The target was the archaeal hydrogenase isoenzymes formation protein HypC, a member of a family that helps assemble nickel-iron hydrogenases. Its site combined a largely nonpolar helical surface with neighbouring strands, edged by charged side chains.

Target sequence: MCLGVYGKVVRVEEELAVVDFGGGLTKDALVGVEEIREGDYVVVHAGTIVSRLSDEEFMEVFRYVEEAAKQLAQIESRAAEYLESIKMRLEKLEENLSRQK

The starting design was a 65-residue helical minibinder: NPEKILAILEYFIKTGRMGRAEFFFYTLKEFLEKIQEKSESEEAKEMAKILLKEMEKIMEKAEKQ

Modelled complex:
Amino acid sequence: MCLGVYGKVVRVEEELAVVDFGGGLTKDALVGVEEIREGDYVVVHAGTIVSRLSDEEFMEVFRYVEEAAKQLAQIESRAAEYLESIKMRLEKLEENLSRQK
Amino acid sequence: NPEKILAILEYFIKTGRMGRAEFFFYTLKEFLEKIQEKSESEEAKEMAKILLKEMEKIMEKAEKQ
């Protein structure tokens, strides 16, 4: 279910942030970029936040991840499960953005 | 078709969207590593290895700029 490398910032504690990777799994990550706030979408690599995306940027890049998963499904059956998890997250994100606008 | 995947990554870099490029790269890297580790198909493992290596080259080149 969890993609394993991205999450949502639940809280910021100076040089650390608590990141929710989905399914209730949270872990601490070092803040490696500026302007991290609660609710930001982030990419974590080797325990450090290396990228921050707005809600709109996050949705856009996930559509491209979906496209990549379709290409991979031609060579690996597990890519179909990956594709489904991405679609589910996109649907949830679209619902959240609609409520905010 | 891995050429499209590389084209997407290069597009984000070319247009100055490094946050998106990094997100796309690291998300796929994790999955490609799982294919290399767990797939029963040696063809899929080799393709995942080649694709990840090419994506890493693109990212490294972008960091020099």

All structures and binding effects here came from computation, and none was measured. Each mutant was built on the incumbent, the best design up to that point, and compared with it.

## Mutant 1: E30Y and M47L

Binder Glu30, in helix 2, lay against target Val5, and Met47, in helix 3, against target Ile75. Together, E30Y and M47L produced predicted binding equivalent to the incumbent's and were not kept. Tyr30 added target Leu3 to the Val5 contact, while Leu47 stayed on Ile75. The extra nonpolar contact brought no evident net benefit.

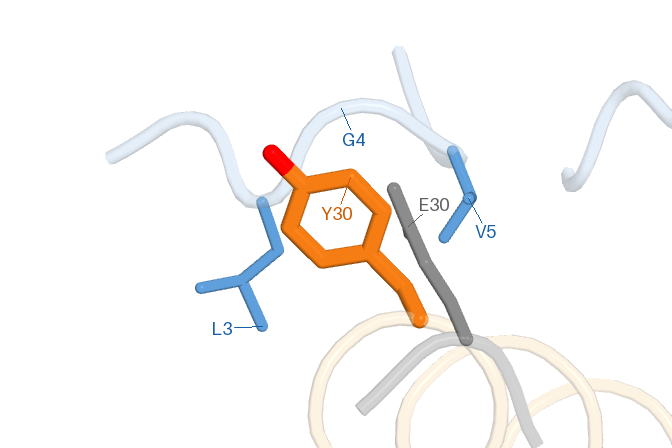
E30Y beside target Leu3, Gly4 and Val5, with the old side chain gray, the new one orange and target residues blue. In every panel, a dashed line is a polar contact in that particular model; the description keeps to bonds found in a majority of the models.

## Mutant 2: I35R

Binder Ile35, in helix 2, rested on target Glu76. I35R was classed as affinity-reducing in the prediction and was dropped. The mutant could not be placed reliably, so its contacts were unknown. A nearby glutamate might seem to invite arginine, but the position may have needed compact nonpolar bulk.

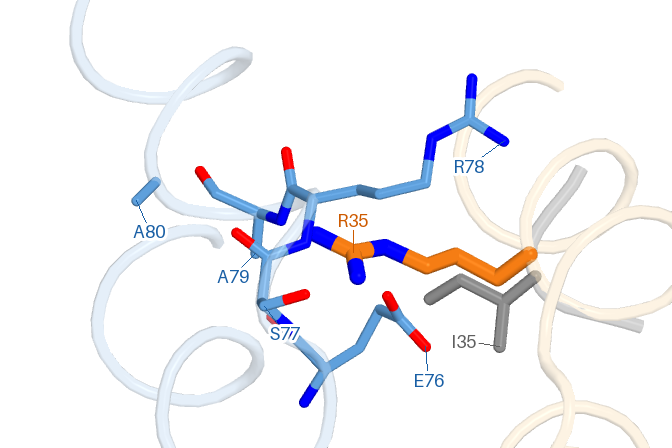
I35R, laid onto the earlier design's pose, with target Glu76, Arg78 and Ala79.

## Mutant 3: P2L

Binder Pro2, at the start of helix 1, had no consistent target contact. The P2L interface was predicted to bind better, and this mutant became the incumbent. Leu2 grazed target Leu72 and Ile75, and binder Glu22 gained a hydrogen bond to target Ser51. Leucine may have extended the nonpolar face, though such light contact explained the gain only partly.

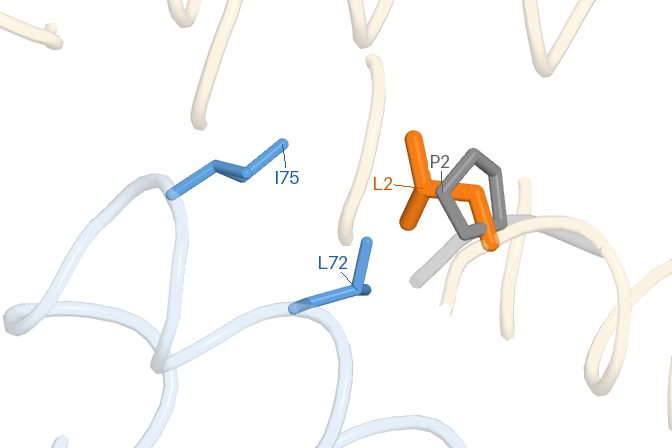
P2L with target Leu72 and Ile75.

## Mutant 4: K38R

Binder Lys38, late in helix 2, brushed target Arg78 and Tyr82. The K38R mutant's computed affinity seemed the same as the incumbent's, so lysine stayed. Arg38 lightly touched target Met1 and Tyr82. Elsewhere, binder Leu28 gained target Leu72, and the Glu22 hydrogen bond disappeared. Exchanging positive side chains at this edge apparently mattered little.

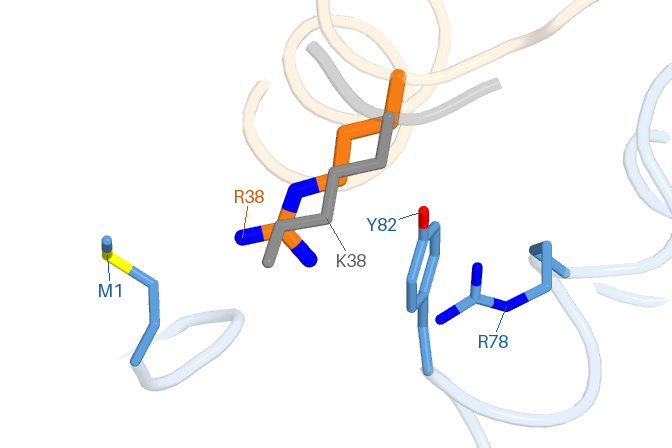
K38R with target Met1, Arg78 and Tyr82.

## Mutant 5: E22V

Binder Glu22, in helix 2, touched and hydrogen-bonded to Ser51 on a target strand. E22V gave modelled binding on a par with the incumbent's and was set aside. Val22 sat against target Val50 and Ser51. Either nonpolar contact compensated for the hydrogen bond, or that bond had contributed little.

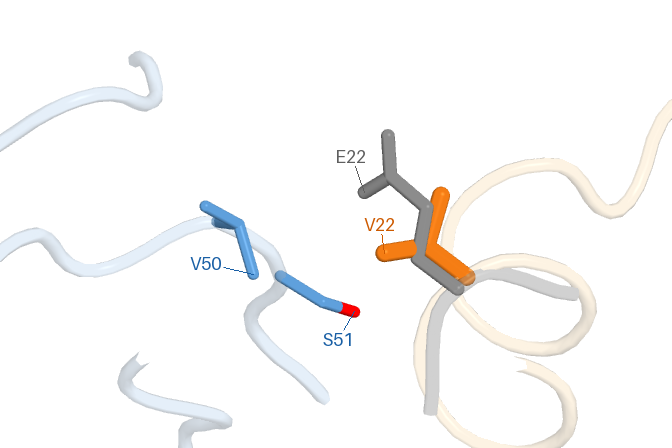
E22V with target Val50 and Ser51.

## Mutant 6: N1D

Asn1, at the binder's amino terminus, hydrogen-bonded to target Gln74. The prediction classed N1D as affinity-neutral, and the incumbent stood. Asp1 made a backbone hydrogen bond to target Gln71 instead, and binder Glu22 lost its bond to target Ser51. The terminus seemed able to change polar partners at little cost.

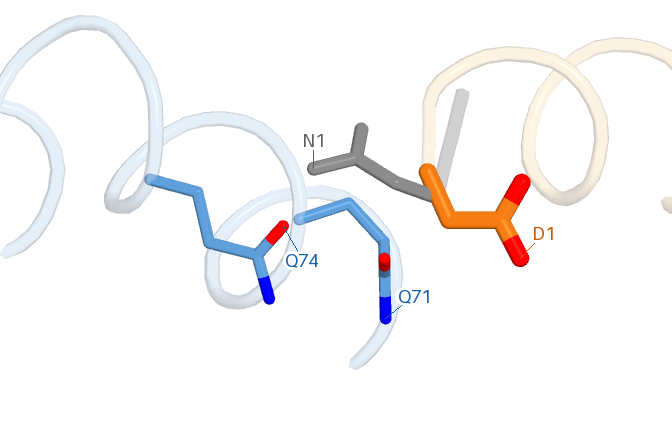
N1D with target Gln71 and Gln74.

## Mutant 7: T27I

Binder Thr27, midway along helix 2, contacted target Tyr6 and Val65. With T27I, the interface was expected to bind better, and the edit was carried forward. Ile27 kept those partners and reached target Phe58 and Phe62. Nearby, binder Phe23 traded target Val61 for Arg52, and Tyr26 lost target His45. Replacing a hydroxyl with more hydrocarbon probably suited this aromatic pocket.

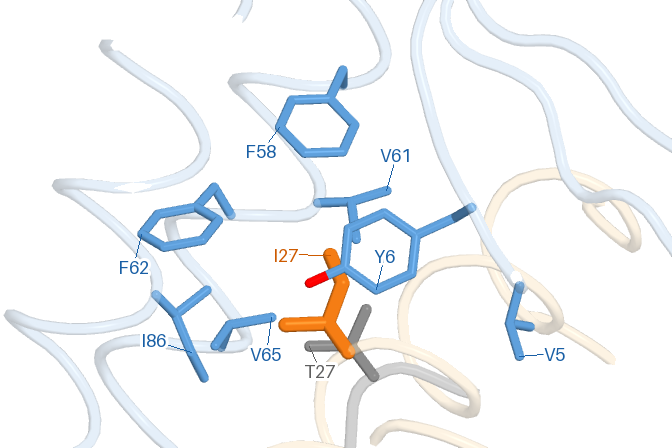
T27I with target Tyr6, Phe58, Phe62 and Val65.

## Mutant 8: R20V and F31K

In helix 2, binder Arg20 formed salt bridges with target Glu57 and Glu60 and lay on Leu53 and Val61. Binder Phe31 covered target Ala69, Leu72, Ala79, Tyr82, Leu83 and Ile86. With R20V and F31K, predicted affinity was far lower than the incumbent's, and both were discarded.

The binder shifted on the target. Val20 kept only the nonpolar partners, although binder Arg17 picked up Glu60, and Lys31 merely skimmed Val65, Ala69 and Leu72. Lost charge pairing and a charge introduced into a hydrophobic patch were both plausible causes, but this mutant could not separate them.

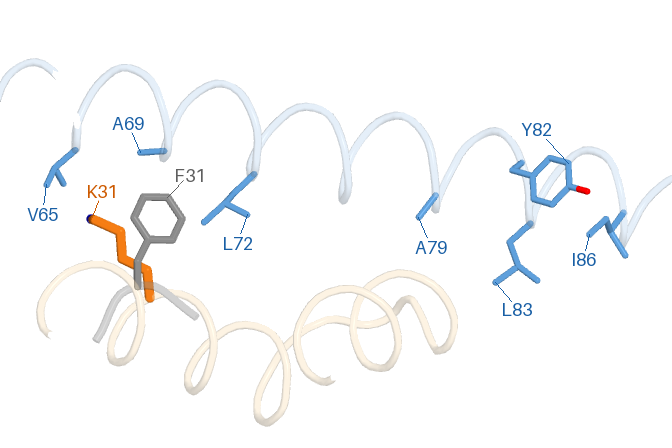
F31K with target Val65, Ala69, Leu72, Tyr82, Leu83 and Ile86.

## Mutant 9: K4R and F23M

Binder Lys4, in helix 1, formed a salt bridge with target Glu67 and touched Gln71. Binder Phe23, in helix 2, met target Tyr41, Val42, Val43, Ser51, Arg52, Leu53 and Phe58. K4R with F23M produced tighter predicted binding, and the pair entered the incumbent.

Arg4 kept the same partners. Met23 gave up Ser51 and Arg52 for Tyr6 and Val61. Flexible methionine may have fitted between the target's strands and helix better than a rigid ring, but neither edit was tested alone.

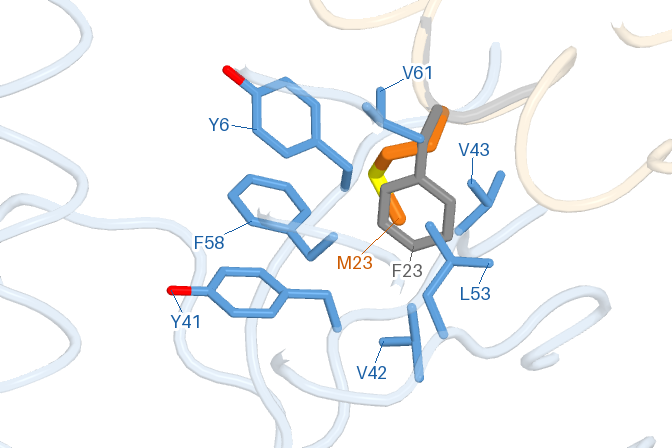
F23M with target Tyr6, Tyr41, Val43, Leu53, Phe58 and Val61.

## Mutant 10: F31M

Binder Phe31 still spanned the target patch from Ala69 and Leu72 to Leu83 and Ile86. F31M was computed to be affinity-enhancing and was adopted. Met31 touched only Leu83 and Ile86. Binder Lys29 and Glu30 gained target Cys2, and Phe12 gained target Val61, while Lys34 lost Ile86. The narrower contact at position 31 did not explain the gain; a slimmer, still nonpolar side chain perhaps let its neighbours settle closer.

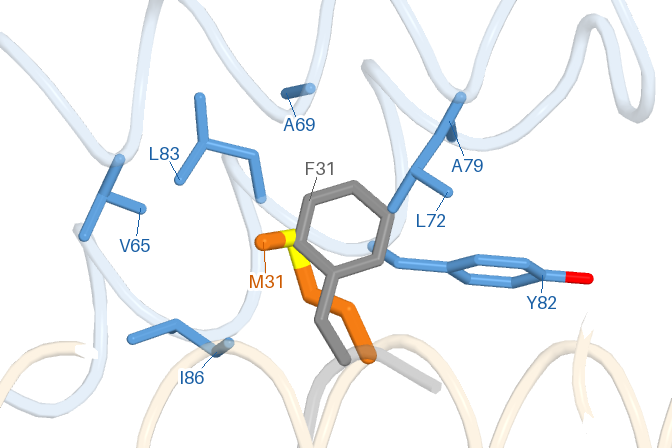
F31M with target Leu72, Tyr82, Leu83 and Ile86.

## Mutant 11: N1Q and E33D

Binder Asn1 made backbone hydrogen bonds with target Gln71 and Gln74, and Glu33, in helix 2, bonded to the backbone of target Met1. With N1Q and E33D, the modelled interface bound no differently, and neither edit was retained. Gln1 only brushed the glutamines, and the shorter Asp33 had no stable partner. These peripheral hydrogen bonds appeared dispensable.

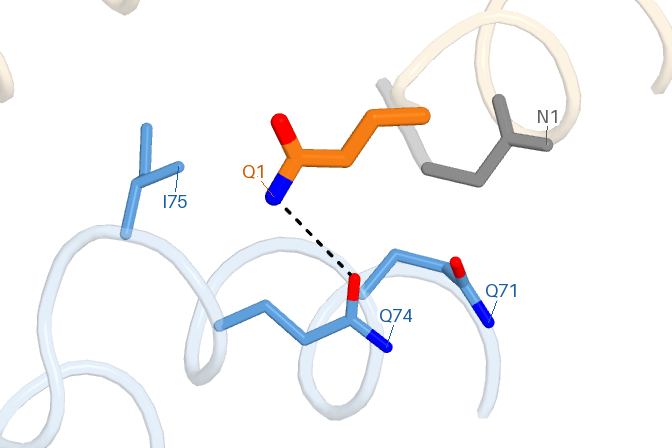
N1Q with target Gln71, Gln74 and Ile75.

## Mutant 12: N1H and R20P

Binder Asn1 bonded to the same target glutamines, and Arg20 paired with target Glu57 and Glu60. After N1H and R20P, expected affinity was lower than the incumbent's, so both were rejected. His1 made only glancing contact. Pro20 kept target Leu53 and Val61 without the salt bridges, binder Arg17 again took up Glu60, and Tyr26 lost target His45. Because position 1 had tolerated other edits, R20P was the likelier cause, through lost charge or helix strain, though it was not isolated.

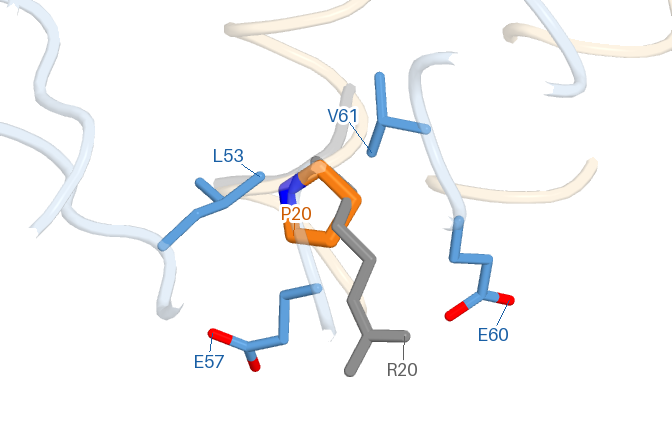
R20P with target Leu53, Glu57, Glu60 and Val61.

## Mutant 13: Y26V and E30G

In helix 2, binder Tyr26 lay on target Val5 and Val43 and hydrogen-bonded to His45. Binder Glu30 now touched target Cys2 and Ile86, hydrogen-bonded to Tyr6 and formed a salt bridge with Arg89. Y26V with E30G produced looser predicted binding and went no further.

Val26 contacted target Gly4, Val5, Tyr6 and Val43 but missed His45, and Gly30 had no lasting contact. Binder Ile27 and Met31 also lost target Phe62 and Leu83, respectively. Lost polar bonds or glycine's weak helix preference could have been responsible.

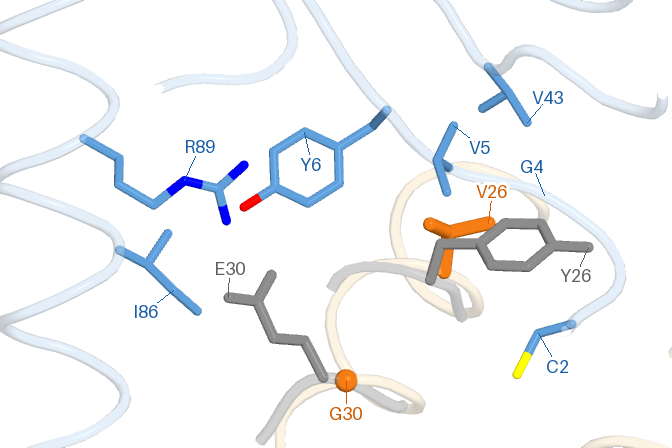
Y26V and E30G with target Cys2, Val5, Tyr6, Val43, Ile86 and Arg89.

## Mutant 14: G19T

Binder Gly19, early in helix 2, just reached target Ser51 and Leu53. G19T was predicted to be affinity-reducing, and glycine remained. Thr19 pressed against Ser51, Arg52 and Leu53, but binder Met23 lost target Tyr6 and Val61, and Tyr26 lost its packing against His45. The added bulk probably held the helix away from the strands.

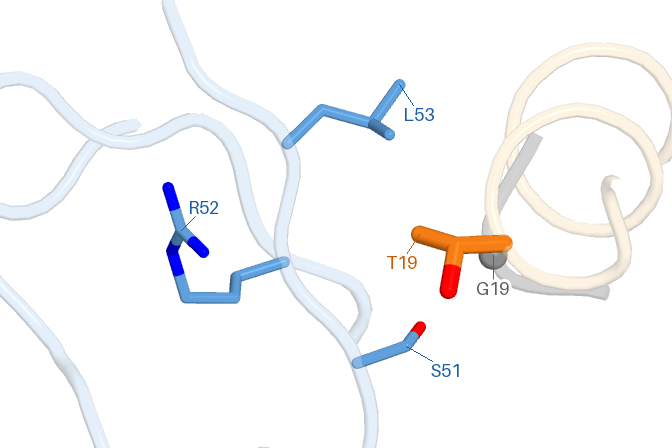
G19T with target Ser51, Arg52 and Leu53.

## Mutant 15: M23D

Binder Met23 occupied the pocket lined by target Tyr6, Tyr41, Val42, Val43, Leu53, Phe58 and Val61. The M23D interface was modelled to bind far worse, and the edit was abandoned. Asp23 retained only Val61, and binder Phe12, Arg20 and Glu22 lost contacts too. A short, charged side chain presumably left the pocket unfilled and was costly to remove from water.

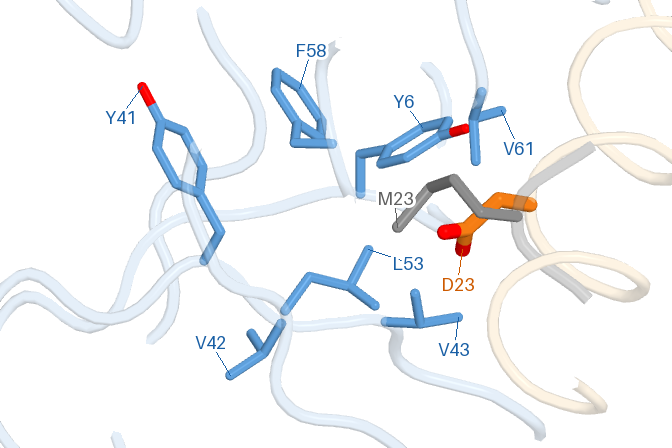
M23D with target Tyr6, Tyr41, Val43, Leu53, Phe58 and Val61.

## Mutant 16: E40D

Binder Glu40, in the loop after helix 2, had no regular target partner. The E40D mutant's predicted affinity appeared unchanged, so the incumbent stayed. Asp40 only grazed target Glu76, consistent with a position largely outside the interface.

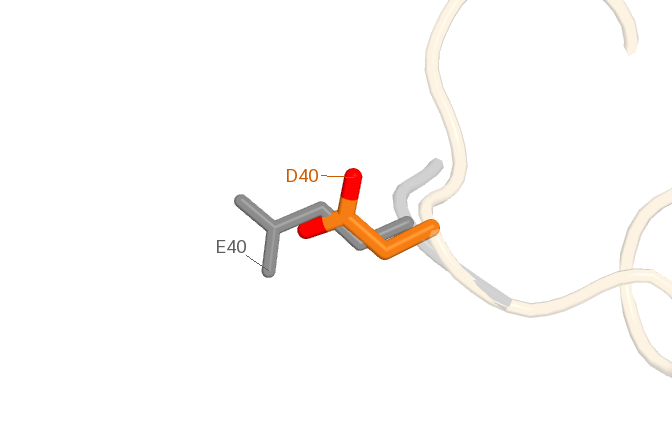
E40D, with no target residue close enough to be drawn.

## What the predictions favored

The best design was mutant 10, carrying P2L, K4R, F23M, T27I and F31M. It was predicted to bind far better than the start, with a confidently modelled interface.

Final sequence: NLERILAILEYFIKTGRMGRAEMFFYILKEMLEKIQEKSESEEAKEMAKILLKEMEKIMEKAEKQ

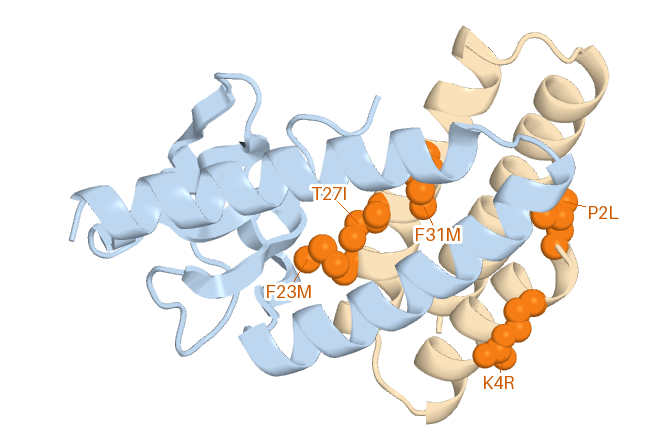
The final complex, with the target pale blue, the binder pale orange and side chains that differ from the start as orange spheres.

The predictions favored a nonpolar ridge along binder helix 2: methionine at 23 between the target's strands and helix, isoleucine at 27 against target Phe58 and Phe62, and methionine at 31 on target Leu83 and Ile86. Leucine was preferred to proline at binder position 2. Binder Ile5, Ile8, Phe12, Phe24 and Leu28 covered the target helix from Val61 to Leu72, but were never varied.

Around that core, the models supported keeping binder Arg20 opposite target Glu57 and Glu60, Tyr26 at target His45, and Glu30 near target Tyr6 and Arg89. That evidence came from paired edits, and tyrosine at 30 had been tolerated earlier. Binder positions 1, 22, 33, 38, 40 and 47 accepted at least modest changes.

The predictions argued against charge at binder position 23, and probably at 31, against arginine in place of Ile35, and against added bulk at Gly19. Close nonpolar fit in the core appeared to matter more than extra contacts at the rim.